A protein surface on which arginines and lysines lie among exposed aliphatic and aromatic side chains poses a chemical problem: a binder must cover the nonpolar groups while accommodating the charges beside them. The site considered here, formed mostly by strands and loops, belongs to small ribosomal subunit protein uS8 from Alphaproteobacteria, and the binder is a nanobody. All structures and effects on binding described here are inferred by computation, and none is measured.

The target sequence is: MVVTDTISDMLTTIRNGLLLSKEFVKTPSSKIKLNLLKILQEEGFIKSFKENEIKKGIKEIKIDLSYTNGKPAIKIISRISKPGRRVYSKLKDLPSYFKGYGVTIVTTSKGIMTDKKARLENLSGEILCQVF

The starting nanobody is: QVQLQESGGGLVQAGGSLRLSCAASGNSDILDVVGWYRQAPGKEREFVAAINDDGQTAYADSVKGRFTISRDNAKNTVYLQMNSLKPEDTAVYYCASFVYYYWGQGTQVTVSS

Folding the sequences together gives this model.
């Protein structure tokens, strides 16, 4: 088995779709992807997403991409913690330079959430990705 | 170990330009995601610009169109080109790495009218 990072694969699919001005992209479904996409939609980075079963036991997510004045709503999307290099948040050490401009998405003992929500709930965790 | 060093600050007249540098010593991984912040006297540190290793960029609205962030991976350096400077851009400018949670020491930019 090749070292697999399905989150990075989804982020690359989104990035490439935005570069080509596509209306939507598709990715294999997973719980982590659905939770991450929910945050992206709530923060206004994607328009919507929907999980569909394309064959018995095989599910796919259609992600409707978002553009403002013909430009992608997502300017930067980076996978931070990777299988070969994990990066964990320390709430006090997290840079606050994303205030009002983007989000850091973390996985915590209470699930996947933004760095803002994690700080409010006094939680730490692994930094999955950063989106501007 | 790995360190970030800002340089290129100084005194400039309004309308002028400066180029800030953020150089990393050691492993190039420190620059995978880099941001610039600034802090004016009596204010909180605020976001200015960011760049990742794929060359994607983001800017604060207050600097969009005037500032350009770029990187030179051969020199392990990220740049902030600041054009059309205004007195309200006066601040200490810091670079930061998200990979290793390092801040530089900051470089002073002063824009006189």
């Amino acid at each position: 088995m090749v070292v697999t990072d399905t989150i990075s694969d989804m982020l690359t699919t989104i990035r490439n779709g935005l570069l080509l001005s596509k209306e939507f992209v598709k990715t294999p479904s997973s719980k982590i992807k659905l939770n991450l996409l929910k945050i992206l939609q709530e923060e206004g980075f994607i328009k919507s997403f929907k999980e569909n079963e394309i064959k018995k036991g095989i599910k796919e997510i259609k992600i409707d991409l978002s553009y403002t004045n013909g430009k992608p709503a997502i300017k930067i999307i980076s996978r931070i913690s990777k299988p070969g290099r994990r990066v964990y948040s320390k709430l006090k050490d997290l840079p606050s330079y994303f205030k009002g401009y983007g989000v850091t998405i973390v996985t915590t003992s209470k699930g996947i959430m933004t760095d803002k929500k994690a700080r409010l709930e006094n939680l730490s965790g692994e930094i999955l990705c950063q989106v501007f | 170990q790995v360190q970030l060093q800002e340089s290129g600050g100084g005194l400039v007249q309004a309308g002028g330009s400066l180029r800030l540098s953020c150089a990393a010593s050691g492993n190039s991984d420190i620059l995978d995601v880099v941001g610039w912040y600034r802090q004016a006297p009596g204010k909180e540190r605020e976001f200015v610009a960011a760049i990742n290793d794929d060359g994607q960029t983001a800017y604060a609205d207050s600097v969009k169109g005037r500032f350009t962030i770029s990187r030179d991976n051969a020199k392990n350096t990220v740049y902030l080109q600041m054009n059309s400077l205004k007195p309200e851009d006066t601040a200490v400018y810091y670079c930061a790495s998200f990979v290793y949670y390092y801040w530089g020491q900051g470089t002073q930019v002063t824009v006189s009218s």

Numbering runs sequentially along each chain and follows no antibody scheme. Every replacement is in the binder, and each trial is compared with the working design, the best so far.

Trial 1 makes I51V+N52Y+Y100L. In CDR2, binder I51 grazes target I76, while binder N52 rests against it and hydrogen-bonds to target S78; in CDR3, binder Y100 brushes target R85. Predicted affinity falls sharply, and the variant cannot be placed reliably on the target. N52 has the most contact to lose, and a tyrosine may not fit its place, though the three changes cannot be separated.

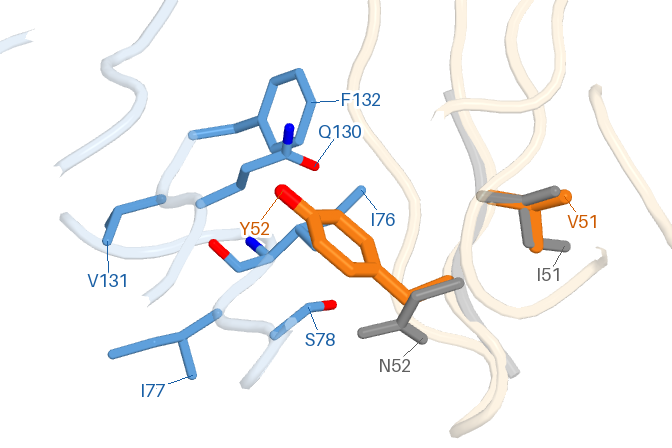
N52Y and I51V, overlaid on the earlier pose near target I76 and S78, with old side chains gray, new ones orange and target residues blue. Dashes in these pictures mark polar contacts in a single prediction; the text counts only contacts that most of the models share.

Trial 2, N52A+F98L+Y100R, alters two of the same positions along with binder F98, a CDR3 ring lying against target Y97, F98 and Q130. The result is a large predicted loss, again without a dependable pose. Alanine cannot make the asparagine's side-chain hydrogen bond, and the new arginine may be repelled by target R85.

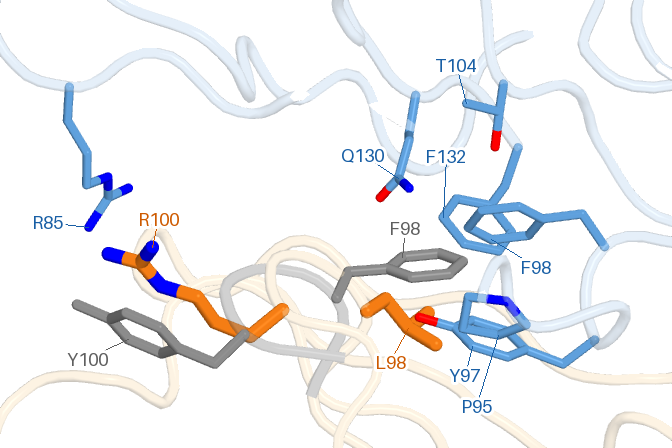
F98L and Y100R, overlaid on the earlier pose among target R85, Y97, F98 and Q130.

In trial 3, G35K+Y101W, the CDR1 glycine has no persistent target contact, whereas binder Y101 in CDR3 leans on target L94 and I127. Predicted affinity drops steeply, and no trustworthy complex emerges. Both replacements add bulk, so crowding is plausible, but there are no contacts to confirm it.

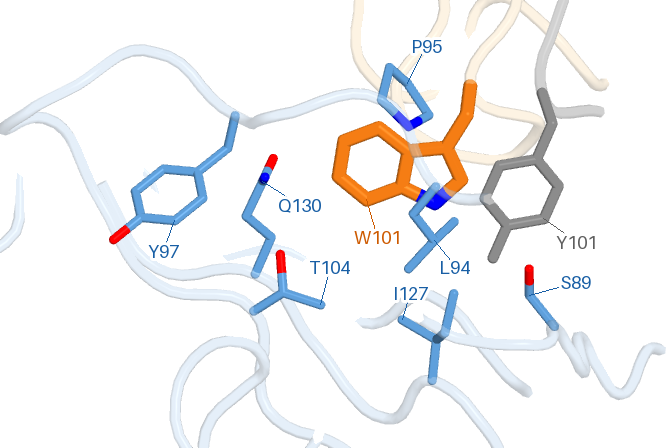
Y101W beside target L94, P95 and I127.

Trial 4 makes D32Y+V34M+Y101P. In CDR1, binder D32 forms a salt bridge with target R85 and binder V34 makes no steady contact; binder Y101 still meets target L94 and I127. Predicted affinity rises, and the variant becomes the working design. The new tyrosine covers target I80 and V87, the proline meets target D93, and the methionine stays off the target. Binder V99 and Y100 also gain contact with target I80 and V87, respectively. Covering this nonpolar patch may be worth more than the surrendered salt bridge.

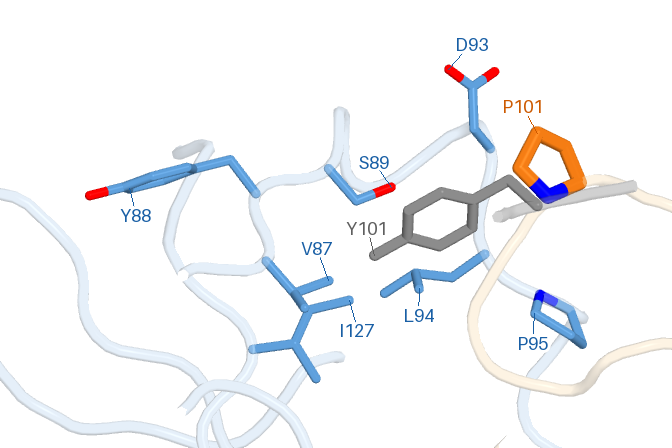
Y101P near target D93, L94 and P95.

Trial 5 is D54Y+F98M+Y100K. Binder D54 in CDR2 pairs with the charge of target R15, and binder Y100 touches target V87. Binder F98 now lies against target F98 and F132, with a backbone hydrogen bond to target Q130. A predicted gain follows, and all three replacements are carried forward. The tyrosine lies along target R15, and the lysine hydrogen-bonds to the backbone of target Y88. The methionine keeps the old ring's contacts and adds packing and a backbone hydrogen bond with target Y97. Its flexibility may let CDR3 settle closer, although the gain belongs to the set.

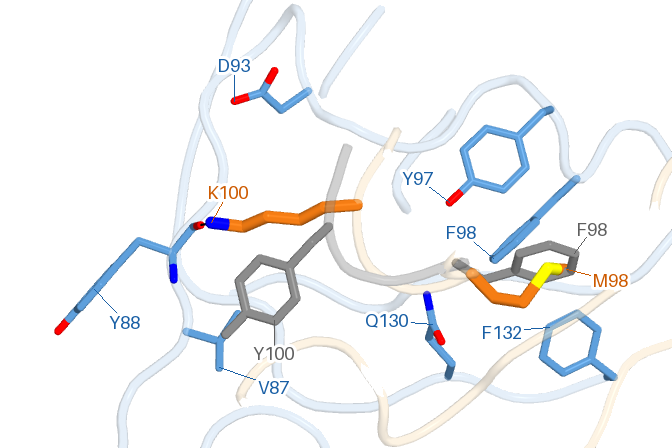
F98M and Y100K among target Y88, Y97, F98 and F132.

Trial 6 makes D29I+V33T+N52V. In CDR1, binder D29 forms a salt bridge with target R85 and binder V33 touches target F132; binder N52 retains its contacts with target I76 and S78. The predicted loss is large, and the pose becomes uncertain. All three variants lacking N52 share this fate, which suggests that its small, hydrogen-bonding amide matters, though it is never replaced alone.

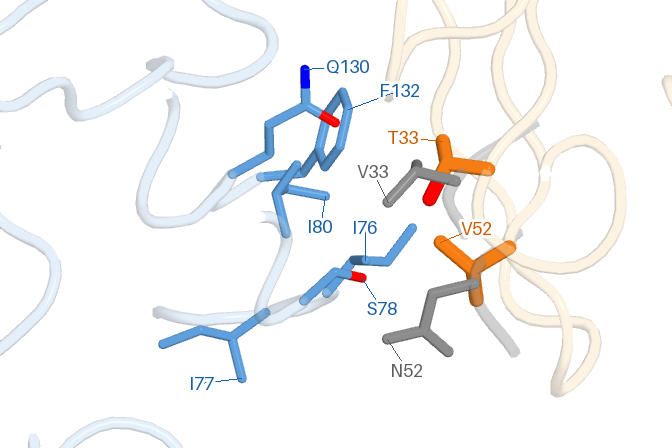
V33T and N52V near target I76, S78 and F132.

Trial 7 combines I30L+A58I+K100Y. Binder I30 in CDR1 has no steady partner, binder A58 in CDR2 touches target K75 and I76, and binder K100 bonds to the backbone of target Y88. Predicted affinity falls. The leucine reaches target R85, and the isoleucine extends to target Y101 and F132. However, the tyrosine trades the lysine's hydrogen bond for contact with target V87, and binder S97 loses a backbone bond to target Y97. Weaker anchoring of CDR3 may outweigh the added packing.

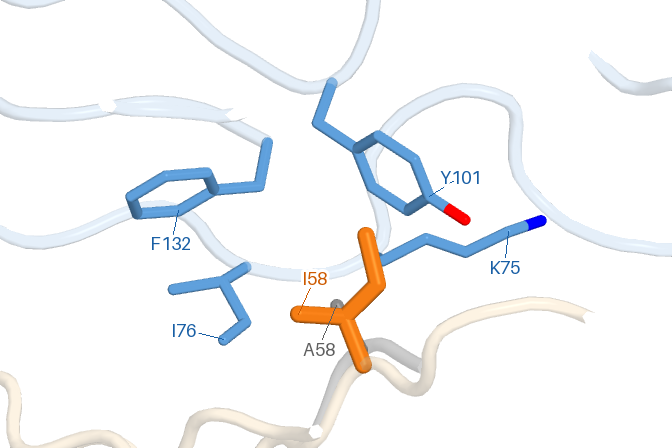
A58I among target K75, I76, Y101 and F132.

In trial 8, N27I+Y32R+V99S, binder N27 in CDR1 only skims target R85, binder Y32 lies against target I80 and K82, and binder V99 also meets I80. This brings a predicted loss. The same partners remain, but the arginine puts a positive charge near target K82, and serine offers target I80 less nonpolar surface. Either could contribute, as could the loss of the bond from binder K100 to target Y88.

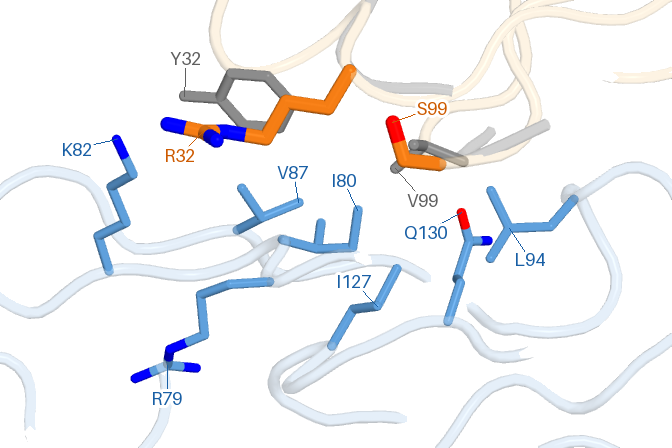
V99S and Y32R near target I80 and K82.

Trial 9 makes I30L+A58L, changing the isoleucine that lacks a steady contact and the alanine beside target K75 and I76. Predicted affinity rises, and both leucines enter the working design. Binder L30 only grazes target V87, but binder L58 spans target K75, I76, Y101 and F132, and binder K100 gains contact with target S89. Fuller packing at position 58 is a likely contributor. Isoleucine reaches the same four residues in trial 7, so the different outcome may reflect leucine's shape, the retained lysine, or both.

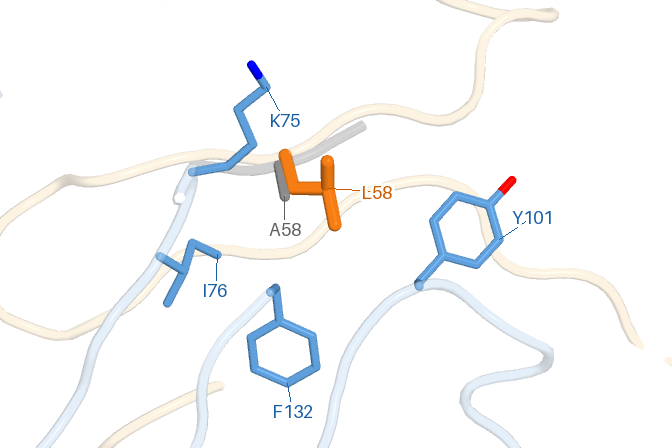
A58L among target K75, I76, Y101 and F132.

Trial 10 is D29G+Y32F+L58F. Binder D29 touches target V87 as well as pairing with target R85, binder Y32 covers target I80 and K82, and binder L58 has its four partners. Predicted affinity falls a long way. Glycine gives up the aspartate's contacts, the ring at 32 exchanges target K82 for R85, and the ring at 58 misses target F132. Binder Y37, S97 and M98 all lose hydrogen bonds to target Y97, suggesting a disturbance across the interface.

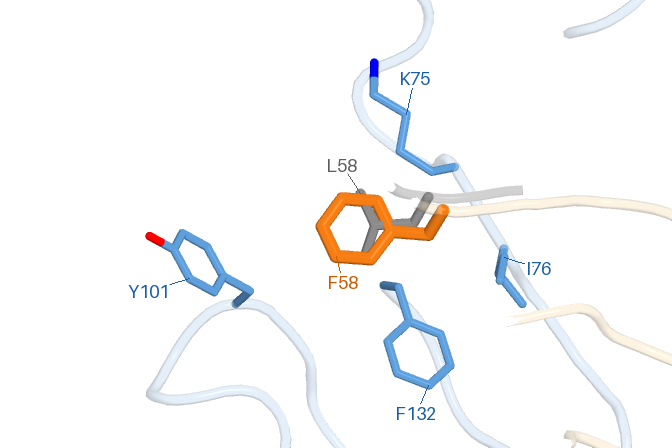
L58F with target K75, I76, Y101 and F132.

Trial 11, Y32W+V33N+V99E, alters the binder residues covering target I80 and K82 (Y32), F132 (V33) and I80 again (V99). A large predicted loss results, despite new polar contacts: the asparagine hydrogen-bonds to target S78 and Q130, and the glutamate forms a salt bridge with target R85. Meanwhile the tryptophan leaves target I80 and the asparagine leaves target F132. The new bonds probably fail to repay the lost nonpolar contact and the cost of stripping water from polar groups.

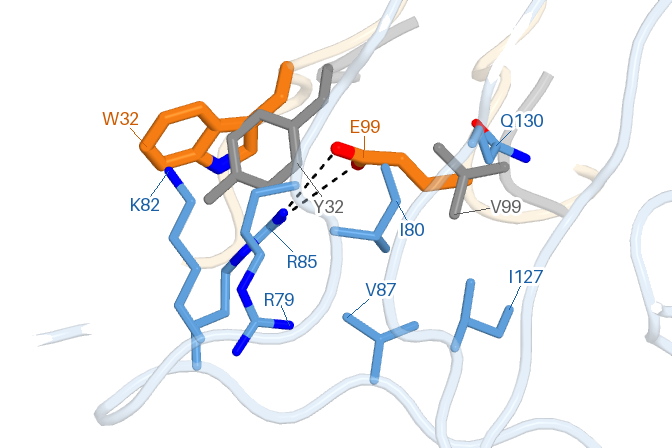
V99E and Y32W near target I80, K82 and R85.

Trial 12 makes M98Q+K100W. Binder M98 lies among target Y97, F98 and F132, binder K100 engages target Y88 and S89, and both form backbone hydrogen bonds with target Y97. Predicted affinity declines sharply. Glutamine keeps target F98 and F132, tryptophan touches only target V87, and neither holds target Y97. Several other binder residues gain contact with target F98, but this apparently cannot make up for the lost hydrogen bonds.

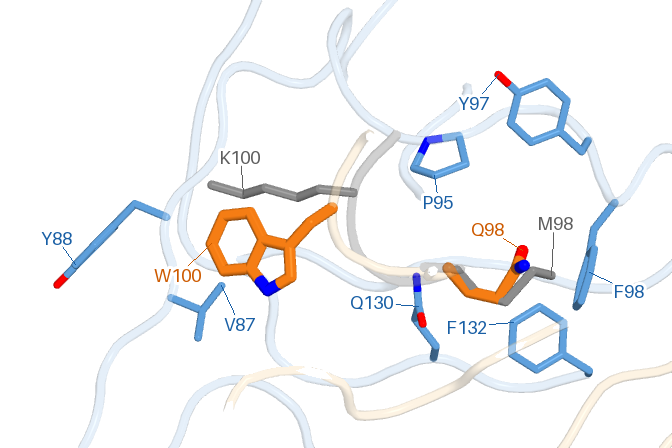
M98Q and K100W near target V87, Y88, Y97 and F98.

Trial 13, M34V+Y54D+M98F, restores three starting residues. Binder M34 has no steady target contact, binder Y54 rests on target R15, and binder M98 sits in the aromatic cluster. The predicted loss is large. The aspartate regains its salt bridge, but the phenylalanine lacks both the packing and the backbone bond with target Y97. As with glutamine, losing that residue is a plausible cause, though the other reversions may contribute.

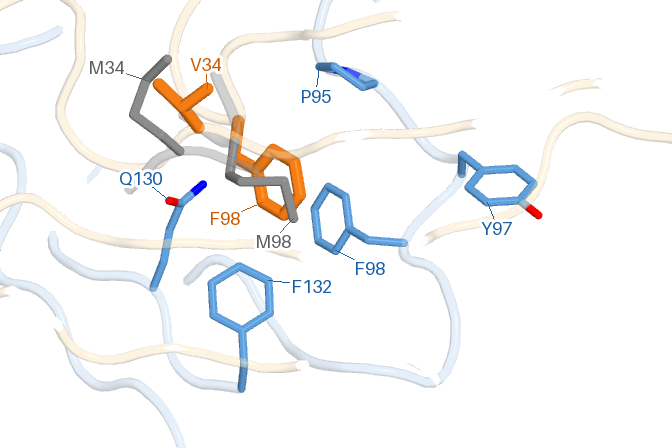
M98F and M34V with target Y97, F98, Q130 and F132.

Trial 14 makes A50G+Y54L in CDR2, where binder A50 lightly touches target I76 and binder Y54 lies along target R15. Predicted affinity is essentially unchanged, and the working design stays. Both new residues keep the same partners, although binder Q56 loses contact with target K75. Contact with the arginine therefore seems not to require an aromatic ring.

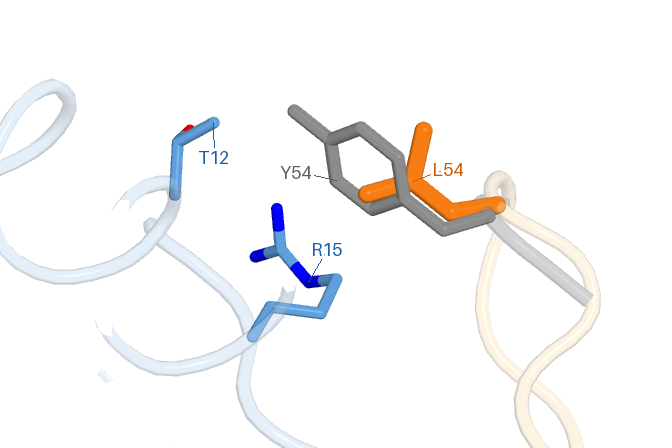
Y54L beside target T12 and R15.

Trial 15 combines L30I+Y54M+L58F. Binder L30 brushes target V87, binder Y54 meets target R15, and binder L58 spans target K75, I76, Y101 and F132. Predicted affinity falls markedly. The methionine and phenylalanine keep their predecessors' partners, while the isoleucine drops its slight contact; binder Q56 loses target K75, and binder K100 loses target S89. These small changes do not explain so large a loss, but phenylalanine at 58 recurs from trial 10 and may fit poorly.

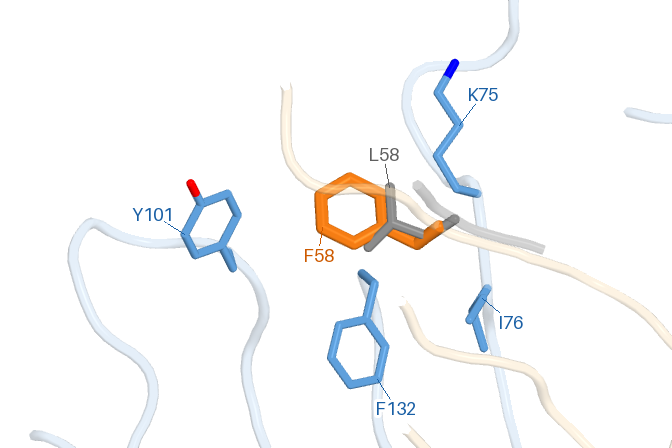
L58F amid target K75, I76, Y101 and F132.

The best design overall comes from trial 9 and carries I30L+D32Y+V34M+D54Y+A58L+F98M+Y100K+Y101P. It shows a large predicted gain over the start, with a confidently modelled interface.

Its sequence is: QVQLQESGGGLVQAGGSLRLSCAASGNSDLLYVMGWYRQAPGKEREFVAAINDYGQTLYADSVKGRFTISRDNAKNTVYLQMNSLKPEDTAVYYCASMVKPYWGQGTQVTVSS

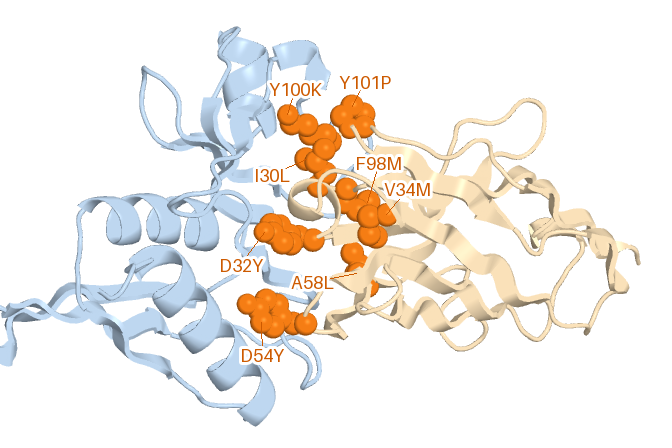
The whole final complex, with the target pale blue, the binder pale orange and side chains that differ from the start as orange spheres.

The predictions favor a binder that covers this target's nonpolar patches and hydrogen-bonds to the backbone beside them, although the combined replacements leave individual preferences tentative. In CDR1 and CDR3, that means tyrosine at 32 and valine at 99 over target I80, valine at 33 against target F132, and aspartate at 29 beside target R85. They also favor flexible, nonpolar methionine at 98 among target Y97, F98 and F132, lysine at 100 reaching the backbone of target Y88, and compact proline at 101. In CDR2, the preferred residues are asparagine at 52 for target S78, tyrosine or leucine at 54 along target R15, and leucine at 58 over target I76 and its neighbors. Binder Y37, E44, F47 and Q56 contribute contacts but are never varied.

The predictions weigh against replacing binder N52, placing phenylalanine at 58, bringing positive charge near target K82, and loosening the hydrogen bonds to target Y97. Although the site is rich in basic residues, they do not favor adding salt bridges at the expense of nonpolar packing.